The target was an archaeal Trm112p-like protein: MMFRLMDLLACPICKSFPLKLLIFKKGESRKVGKPPKCEEYCGYDGKSVSELDRLHCDICAKVEIIDGMLICPSCGRWYPIEEEIPRMMPDEFREKDEELKFLKKHASAIPSEILMNGKPFHL

The starting binder was a nanobody: QVQLQESGGGLVQAGGSLRLSCAASGSISGNSFTTWYRQAPGKQREWVATMWNPNVMNYASSVEGRFTLSRDNAKNTVYLQMNSLKPEDTAVYYCNLYQGGNRYWGQGTQVTVSS

Computed backbone of the complex, before any changes:
Amino acid sequence: MMFRLMDLLACPICKSFPLKLLIFKKGESRKVGKPPKCEEYCGYDGKSVSELDRLHCDICAKVEIIDGMLICPSCGRWYPIEEEIPRMMPDEFREKDEELKFLKKHASAIPSEILMNGKPFHL
Amino acid sequence: QVQLQESGGGLVQAGGSLRLSCAASGSISGNSFTTWYRQAPGKQREWVATMWNPNVMNYASSVEGRFTLSRDNAKNTVYLQMNSLKPEDTAVYYCNLYQGGNRYWGQGTQVTVSS
Repeated sequence: MMFRLMDLLACPICKSFPLKLLIFKKGESRKVGKPPKCEEYCGYDGKSVSELDRLHCDICAKVEIIDGMLICPSCGRWYPIEEEIPRMMPDEFREKDEELKFLKKHASAIPSEILMNGKPFHL
Repeated sequence: QVQLQESGGGLVQAGGSLRLSCAASGSISGNSFTTWYRQAPGKQREWVATMWNPNVMNYASSVEGRFTLSRDNAKNTVYLQMNSLKPEDTAVYYCNLYQGGNRYWGQGTQVTVSS
């Protein structure tokens, strides 16, 4: 997942935008060319584009988010990013055992605040 | 690099109130969150409360209804309003910032609640 996608993603339940991003693992992007510019939200700095004096798009474009988590700022639901893919599913399409498996697999990287008290699933 | 400074601790009688401050300086990401911990002498550090976003907070059951988180974005400061204080709330209170896979700690502020 590239940071640019944060300018497009909203909570599948409450439609809130932007989402909060936690990164557990990142790598170097293998994509060539420049990504489209962010219009509303800078995922790299975690701020609205209008709040920034300077953008760091050259640095931002070199990063691939491998594993992480997206958090809704309204309802507090987390959504996994696994192997570069965000899984943005409503609760009725999420399997509890698979979501707990994600938490267990990444437990050393996931903040205990989410691991123990996260919504909708926790250990 | 991030630096945290707690303040607002002190001696208070049971039933009293204190407001703790956690002021952050340095490069702060919008993808961060703040947690309060406390540690009494001879005990393990215990979780008190977490502010995920200004409108999404979690509290330990022992403090829920008595403690309230708030934030001043202009000052990069998170507050812990502590009401109806009890002797068992006596501890050093630490704030923690989680940012970019790292945890940053302040030096702590002493809260002492006398009966």

The nanobody's CDR1 loop lay against the target's Lys20 and Leu21, CDR2 reached Ile71 and Pro73, and all three loops met the stretch around Pro111 and Glu113. Numbering runs sequentially along each chain, without an antibody scheme. Mutations are always the binder's, and the residues they touch are the target's. Every structure and binding effect here is a computed estimate that experiments would have to confirm.

## Trial 1

The first mutations were N58R, G100L and R103Q. Asn58 and Gly100 had no steady contacts, while Arg103 formed a salt bridge with the target's Glu113.

The variant was predicted to bind much more tightly and became the running best. In a shifted pose, Arg58 took over the salt bridge and hydrogen-bonded to the backbone of Pro73 and Ser74. Leu100 met Phe3, and Gln103 bonded to Ser108's backbone. Putting two idle positions to work probably contributed.

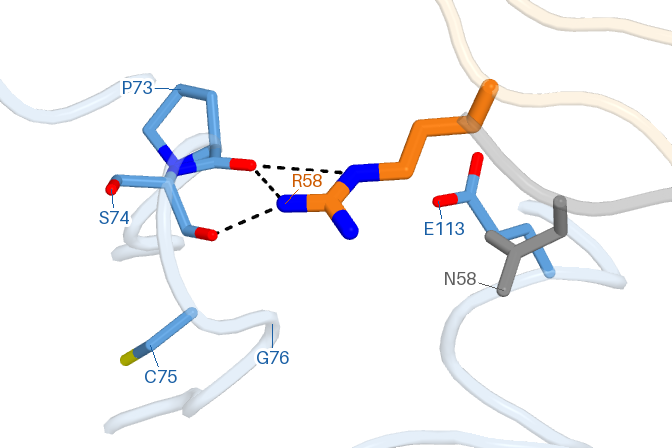
N58R near the target's Pro73, Ser74 and Glu113, with the old side chain gray, the new one orange and target residues blue. The close-ups each come from a single predicted structure, whose polar contacts are dashed; the description keeps to bonds found in a majority of the models.

## Trial 2

Next came V56K and Y98F. Val56 rested on the target's Pro73, and Tyr98 touched Leu22 while hydrogen-bonding to Ile23's backbone.

This pair was expected to hurt badly. No reliable pose emerged, leaving either mutation a possible cause.

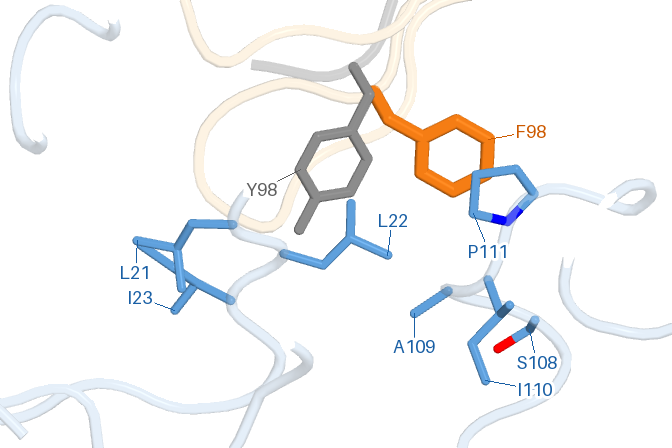
Y98F near the target's Leu22, Ile23 and Pro111.

## Trial 3

Y98F returned, now with G101N. Tyr98 still contacted the target's Leu22 and Ile23, and Gly101 only grazed Ile23.

Superior by the score, this became the running best. Phe98 nestled against Leu22, Ile110 and Pro111, a hydrophobic patch that plausibly suited a ring without a hydroxyl. Asn101 leaned on Ile23, and the binder's Leu100 gained a backbone bond there. In hindsight, V56K looked the likelier problem in trial 2.

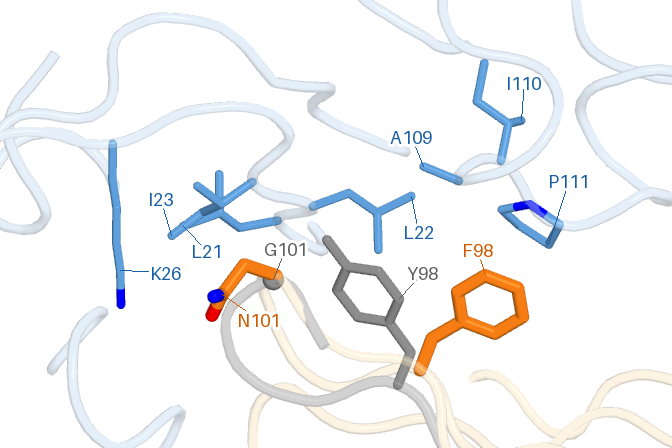
Y98F and G101N near the target's Leu22, Ile23, Ile110 and Pro111.

## Trial 4

G30D was paired with F98Y. Gly30's backbone bonded to the target's Lys20 and Asp45, and Phe98 occupied the hydrophobic patch.

Predicted binding was much weaker. Tyr98 kept the same neighbors, while Asp30 touched Lys47 but sat near the like-charged Glu51. CDR1 lost bonds to the backbone of Gly43, Tyr44 and Asp45, perhaps with too little in return.

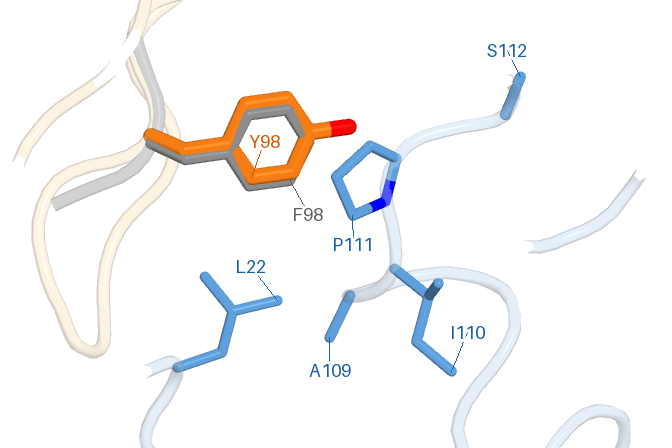
F98Y near the target's Leu22, Ile110 and Pro111.

## Trial 5

Three CDR1 mutations followed: S29D, N31K and F33Y. Ser29 bonded to the target's Asp45 backbone, Asn31 to Tyr41, Gly43 and Tyr44, and Phe33 lay against Leu22 and Pro111.

The set was far inferior by the score and could not be placed confidently. Two new charges may have upset the loop's hydrogen bonding.

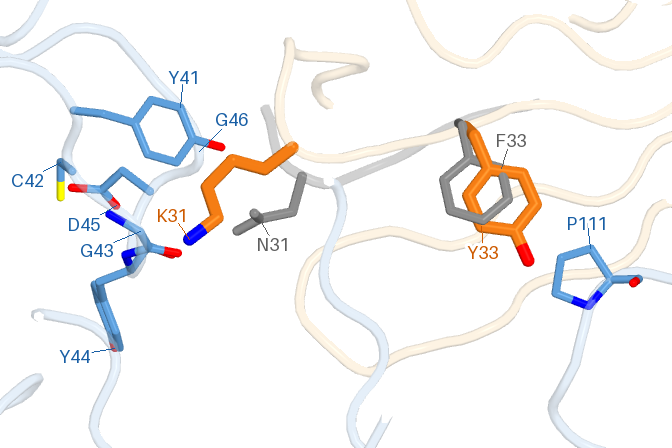
N31K and F33Y overlaid on the earlier pose, near the target's Tyr41, Gly43, Tyr44 and Pro111.

## Trial 6

R58F came with N101W. Arg58 engaged the target's Glu113 and Pro73, and Asn101 touched Ile23.

A large loss of binding was predicted, with no dependable pose. Phenylalanine could supply neither arginine's charge nor its side-chain hydrogen bonds, though the bulky tryptophan may also have mattered.

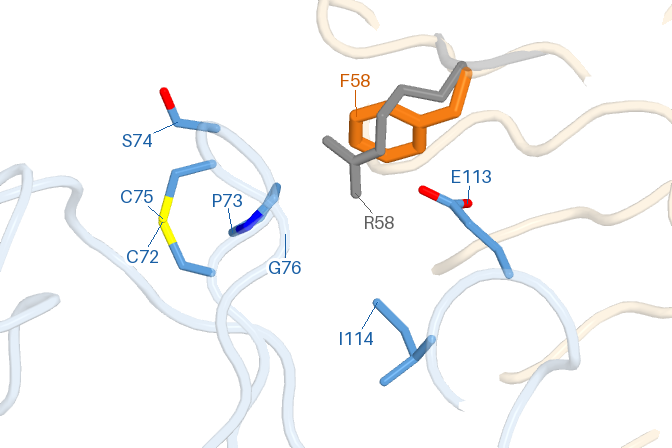
R58F overlaid on the earlier pose, near the target's Pro73, Ser74 and Glu113.

## Trial 7

S29A and G30D changed neighboring residues. Both bonded to the target's Asp45 backbone, and Gly30 also to Lys20.

Together they were expected to hurt greatly, and the pose was uncertain. Losing serine's hydroxyl and glycine's flexibility at once may have unsettled CDR1.

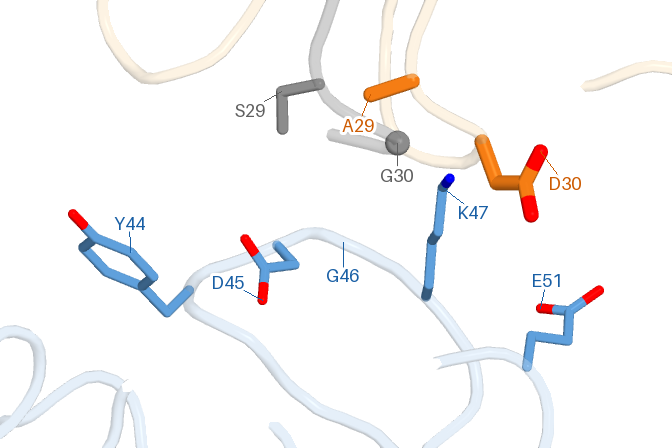
G30D and S29A overlaid on the earlier pose, near the target's Asp45, Lys47 and Glu51.

## Trial 8

The mutations here were S32M and T50V. Ser32's backbone bonded to the target's Lys20, and Thr50 hydrogen-bonded to Glu113.

By the score, the result was far inferior. Met32 kept the backbone bond, but Val50 merely touched Glu113, and the binder's Trp52 lost its bond to that glutamate and its packing against Lys20. Valine resembles threonine without the hydroxyl, so the carboxylate probably missed its polar partners.

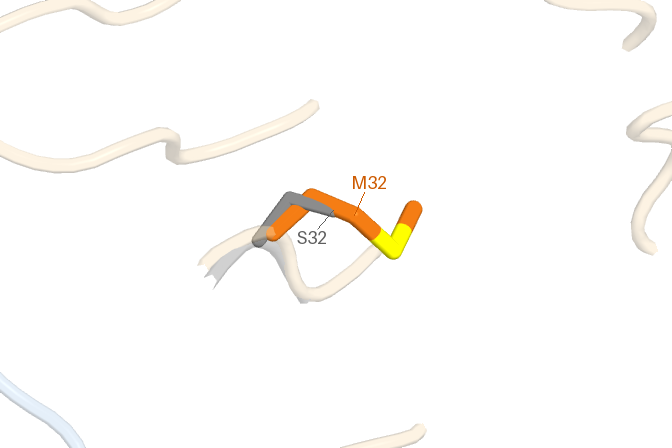
S32M, with no target residue close enough to draw.

## Trial 9

T50R was tried with L100I. Thr50 bonded to the target's Glu113, while Leu100 contacted Phe3, Leu21 and Ile23.

The variant was predicted to bind far more weakly and had no convincing pose. Arginine may have been too long for threonine's place despite its complementary charge, or isoleucine's branching may have fitted poorly.

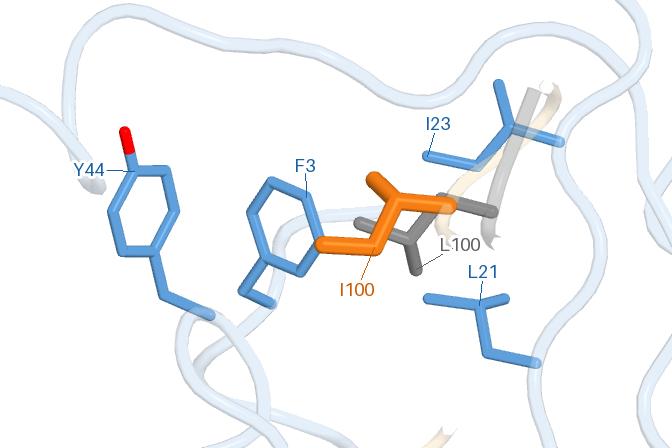
L100I overlaid on the earlier pose, near the target's Phe3, Leu21 and Ile23.

## Trial 10

This trial combined G30D, S32A and W52Y. All three original residues bonded to the target's Lys20 through their backbones. Trp52 also spanned Ile71, Pro73 and Ile114 and hydrogen-bonded to Glu113.

The combination was expected to hurt severely, and its placement was unreliable. Tyrosine's smaller ring possibly could not cover the same surface.

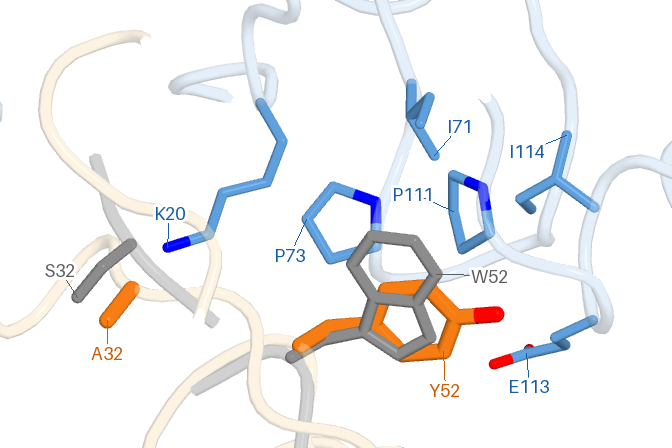
W52Y and S32A overlaid on the earlier pose, near the target's Lys20, Ile71, Glu113 and Ile114.

## Trial 11

In CDR3, N101Y accompanied Q103L. Asn101 touched the target's Ile23, and Gln103 bonded to Ser108's backbone.

Much weaker binding was predicted, without a trustworthy pose. Leucine could not make that side-chain bond, and a large ring at 101 may have been awkward, as in trial 6.

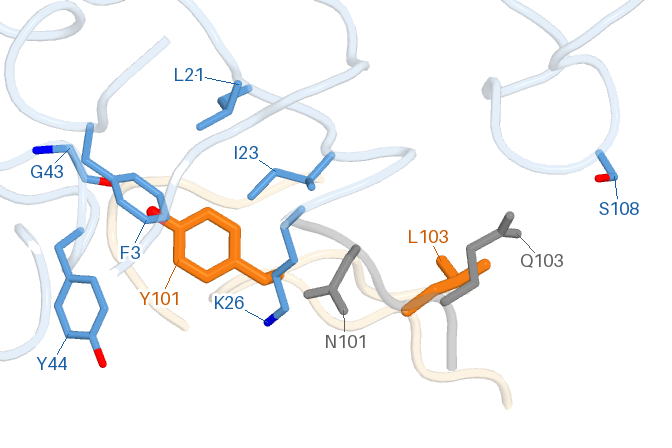
N101Y and Q103L overlaid on the earlier pose, near the target's Ile23, Lys26 and Ser108.

## Trial 12

S32E, N53M and F98Y came together. Ser32's backbone bonded to the target's Lys20, Asn53 brushed Pro73, and Phe98 sat on the hydrophobic patch.

This design was inferior by the score. Glu32 kept the backbone bond and Met53 reached Pro18 and Lys20, but Tyr98 lost Ile110 and the binder's Ser29 released Asp45. Those losses may have outweighed the new packing.

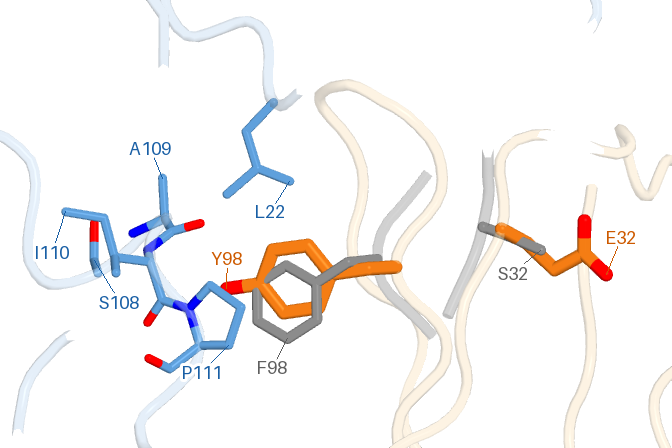
F98Y and S32E, with the target's Leu22, Ile110 and Pro111.

## Trial 13

F33Y was joined by Q103R. Phe33 contacted the target's Leu22 and Pro111, and Gln103 bonded to Ser108's backbone.

The pair was expected to hurt considerably. Both positions kept their contacts, and Tyr33 added a bond to Ala109's backbone. However, the pose shifted and bonds to Tyr44, Asp45 and Ser112 disappeared, so one local gain apparently came with wider costs.

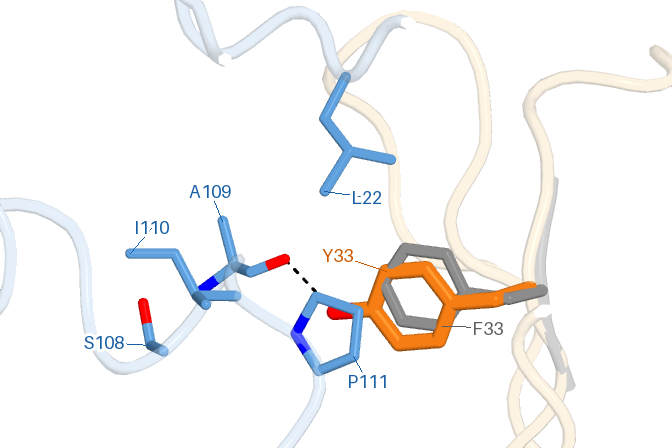
F33Y near the target's Leu22, Ala109 and Pro111, with the old binder overlaid on the new pose.

## Trial 14

Next were G30D, W52Y and F98R. Gly30 bonded to the target's Lys20 and Asp45, Trp52 stretched from Ile71 to Ile114, and Phe98 covered Leu22, Ile110 and Pro111.

Binding was predicted to be far weaker, and no pose was credible. Shrinking one aromatic anchor and replacing another with a charge probably sacrificed hydrophobic packing.

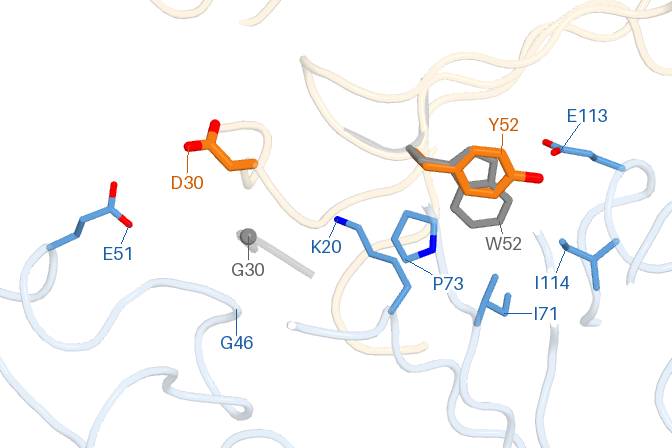
W52Y and G30D overlaid on the earlier pose, near the target's Lys20, Glu51, Ile71 and Glu113.

## Trial 15

G30R, F33L and R58D followed. Gly30 bonded to the target's Lys20 and Asp45, Phe33 touched Leu22 and Pro111, and Arg58 paired with Glu113.

The score rated this far inferior, with the pose unresolved. Aspartate at 58 would face a like charge, a plausible but untested explanation.

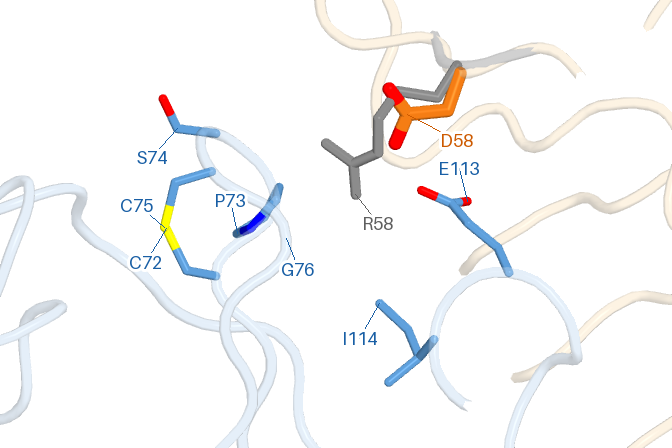
R58D overlaid on the earlier pose, near the target's Pro73, Ser74 and Glu113.

## Trial 16

G30D was combined with L100Y and N101E. Gly30 bonded to the target's Lys20 and Asp45, Leu100 contacted Phe3, Leu21 and Ile23, and Asn101 touched Ile23.

Predicted to bind more tightly, this became the running best. Tyr100 kept leucine's contacts and bonded to the backbone of Gly43, Tyr44 and Gly46. Glu101 formed a salt bridge with Lys26, and Asp30 one with Lys47, though Glu51 stayed close. CDR1 lost the same bonds as in trial 4, but Tyr100 now held that target loop, which may explain why Asp30 was tolerated.

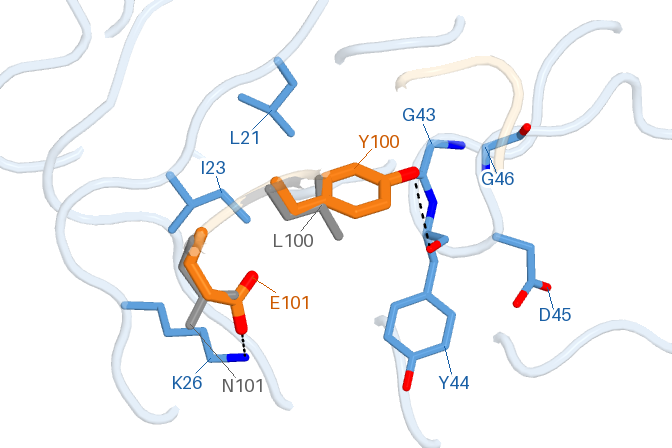
L100Y and N101E near the target's Ile23, Lys26, Gly43, Tyr44 and Gly46.

## The final design

The best design overall came from trial 16: QVQLQESGGGLVQAGGSLRLSCAASGSISDNSFTTWYRQAPGKQREWVATMWNPNVMRYASSVEGRFTLSRDNAKNTVYLQMNSLKPEDTAVYYCNLFQYENQYWGQGTQVTVSS

It carried G30D, N58R, Y98F, L100Y, N101E and R103Q. Its modelled interface was confident, and it was predicted to bind much more tightly than the start.

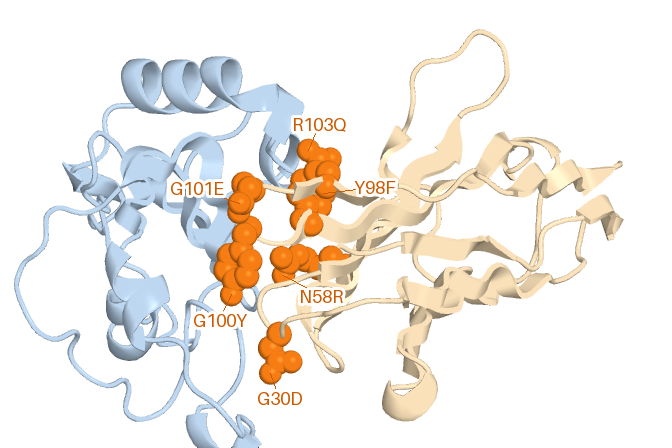
The final complex, with the target pale blue, the binder pale orange and changed side chains as orange spheres.

## What the target wants

The predictions favored surrounding the target's Glu113 with the binder's Thr50 hydroxyl, Arg58 charge and broad Trp52 ring. They favored phenylalanines at binder positions 33 and 98 against the target's Leu22 and Pro111, and a tyrosine at 100 that both packed and hydrogen-bonded. The binder's Gln103 suited the target's Ser108 backbone, and Glu101 complemented its Lys26. Asp30 paired with the target's Lys47, but succeeded only alongside Tyr100 and Glu101.

The predictions argued against removing Glu113's partners, shrinking Trp52, adding polar groups at 33 or 98, placing large rings at 101, and loosening the target's Gly43 to Gly46 loop without a replacement grip. Because mutations always came in groups, these preferences remain inferences.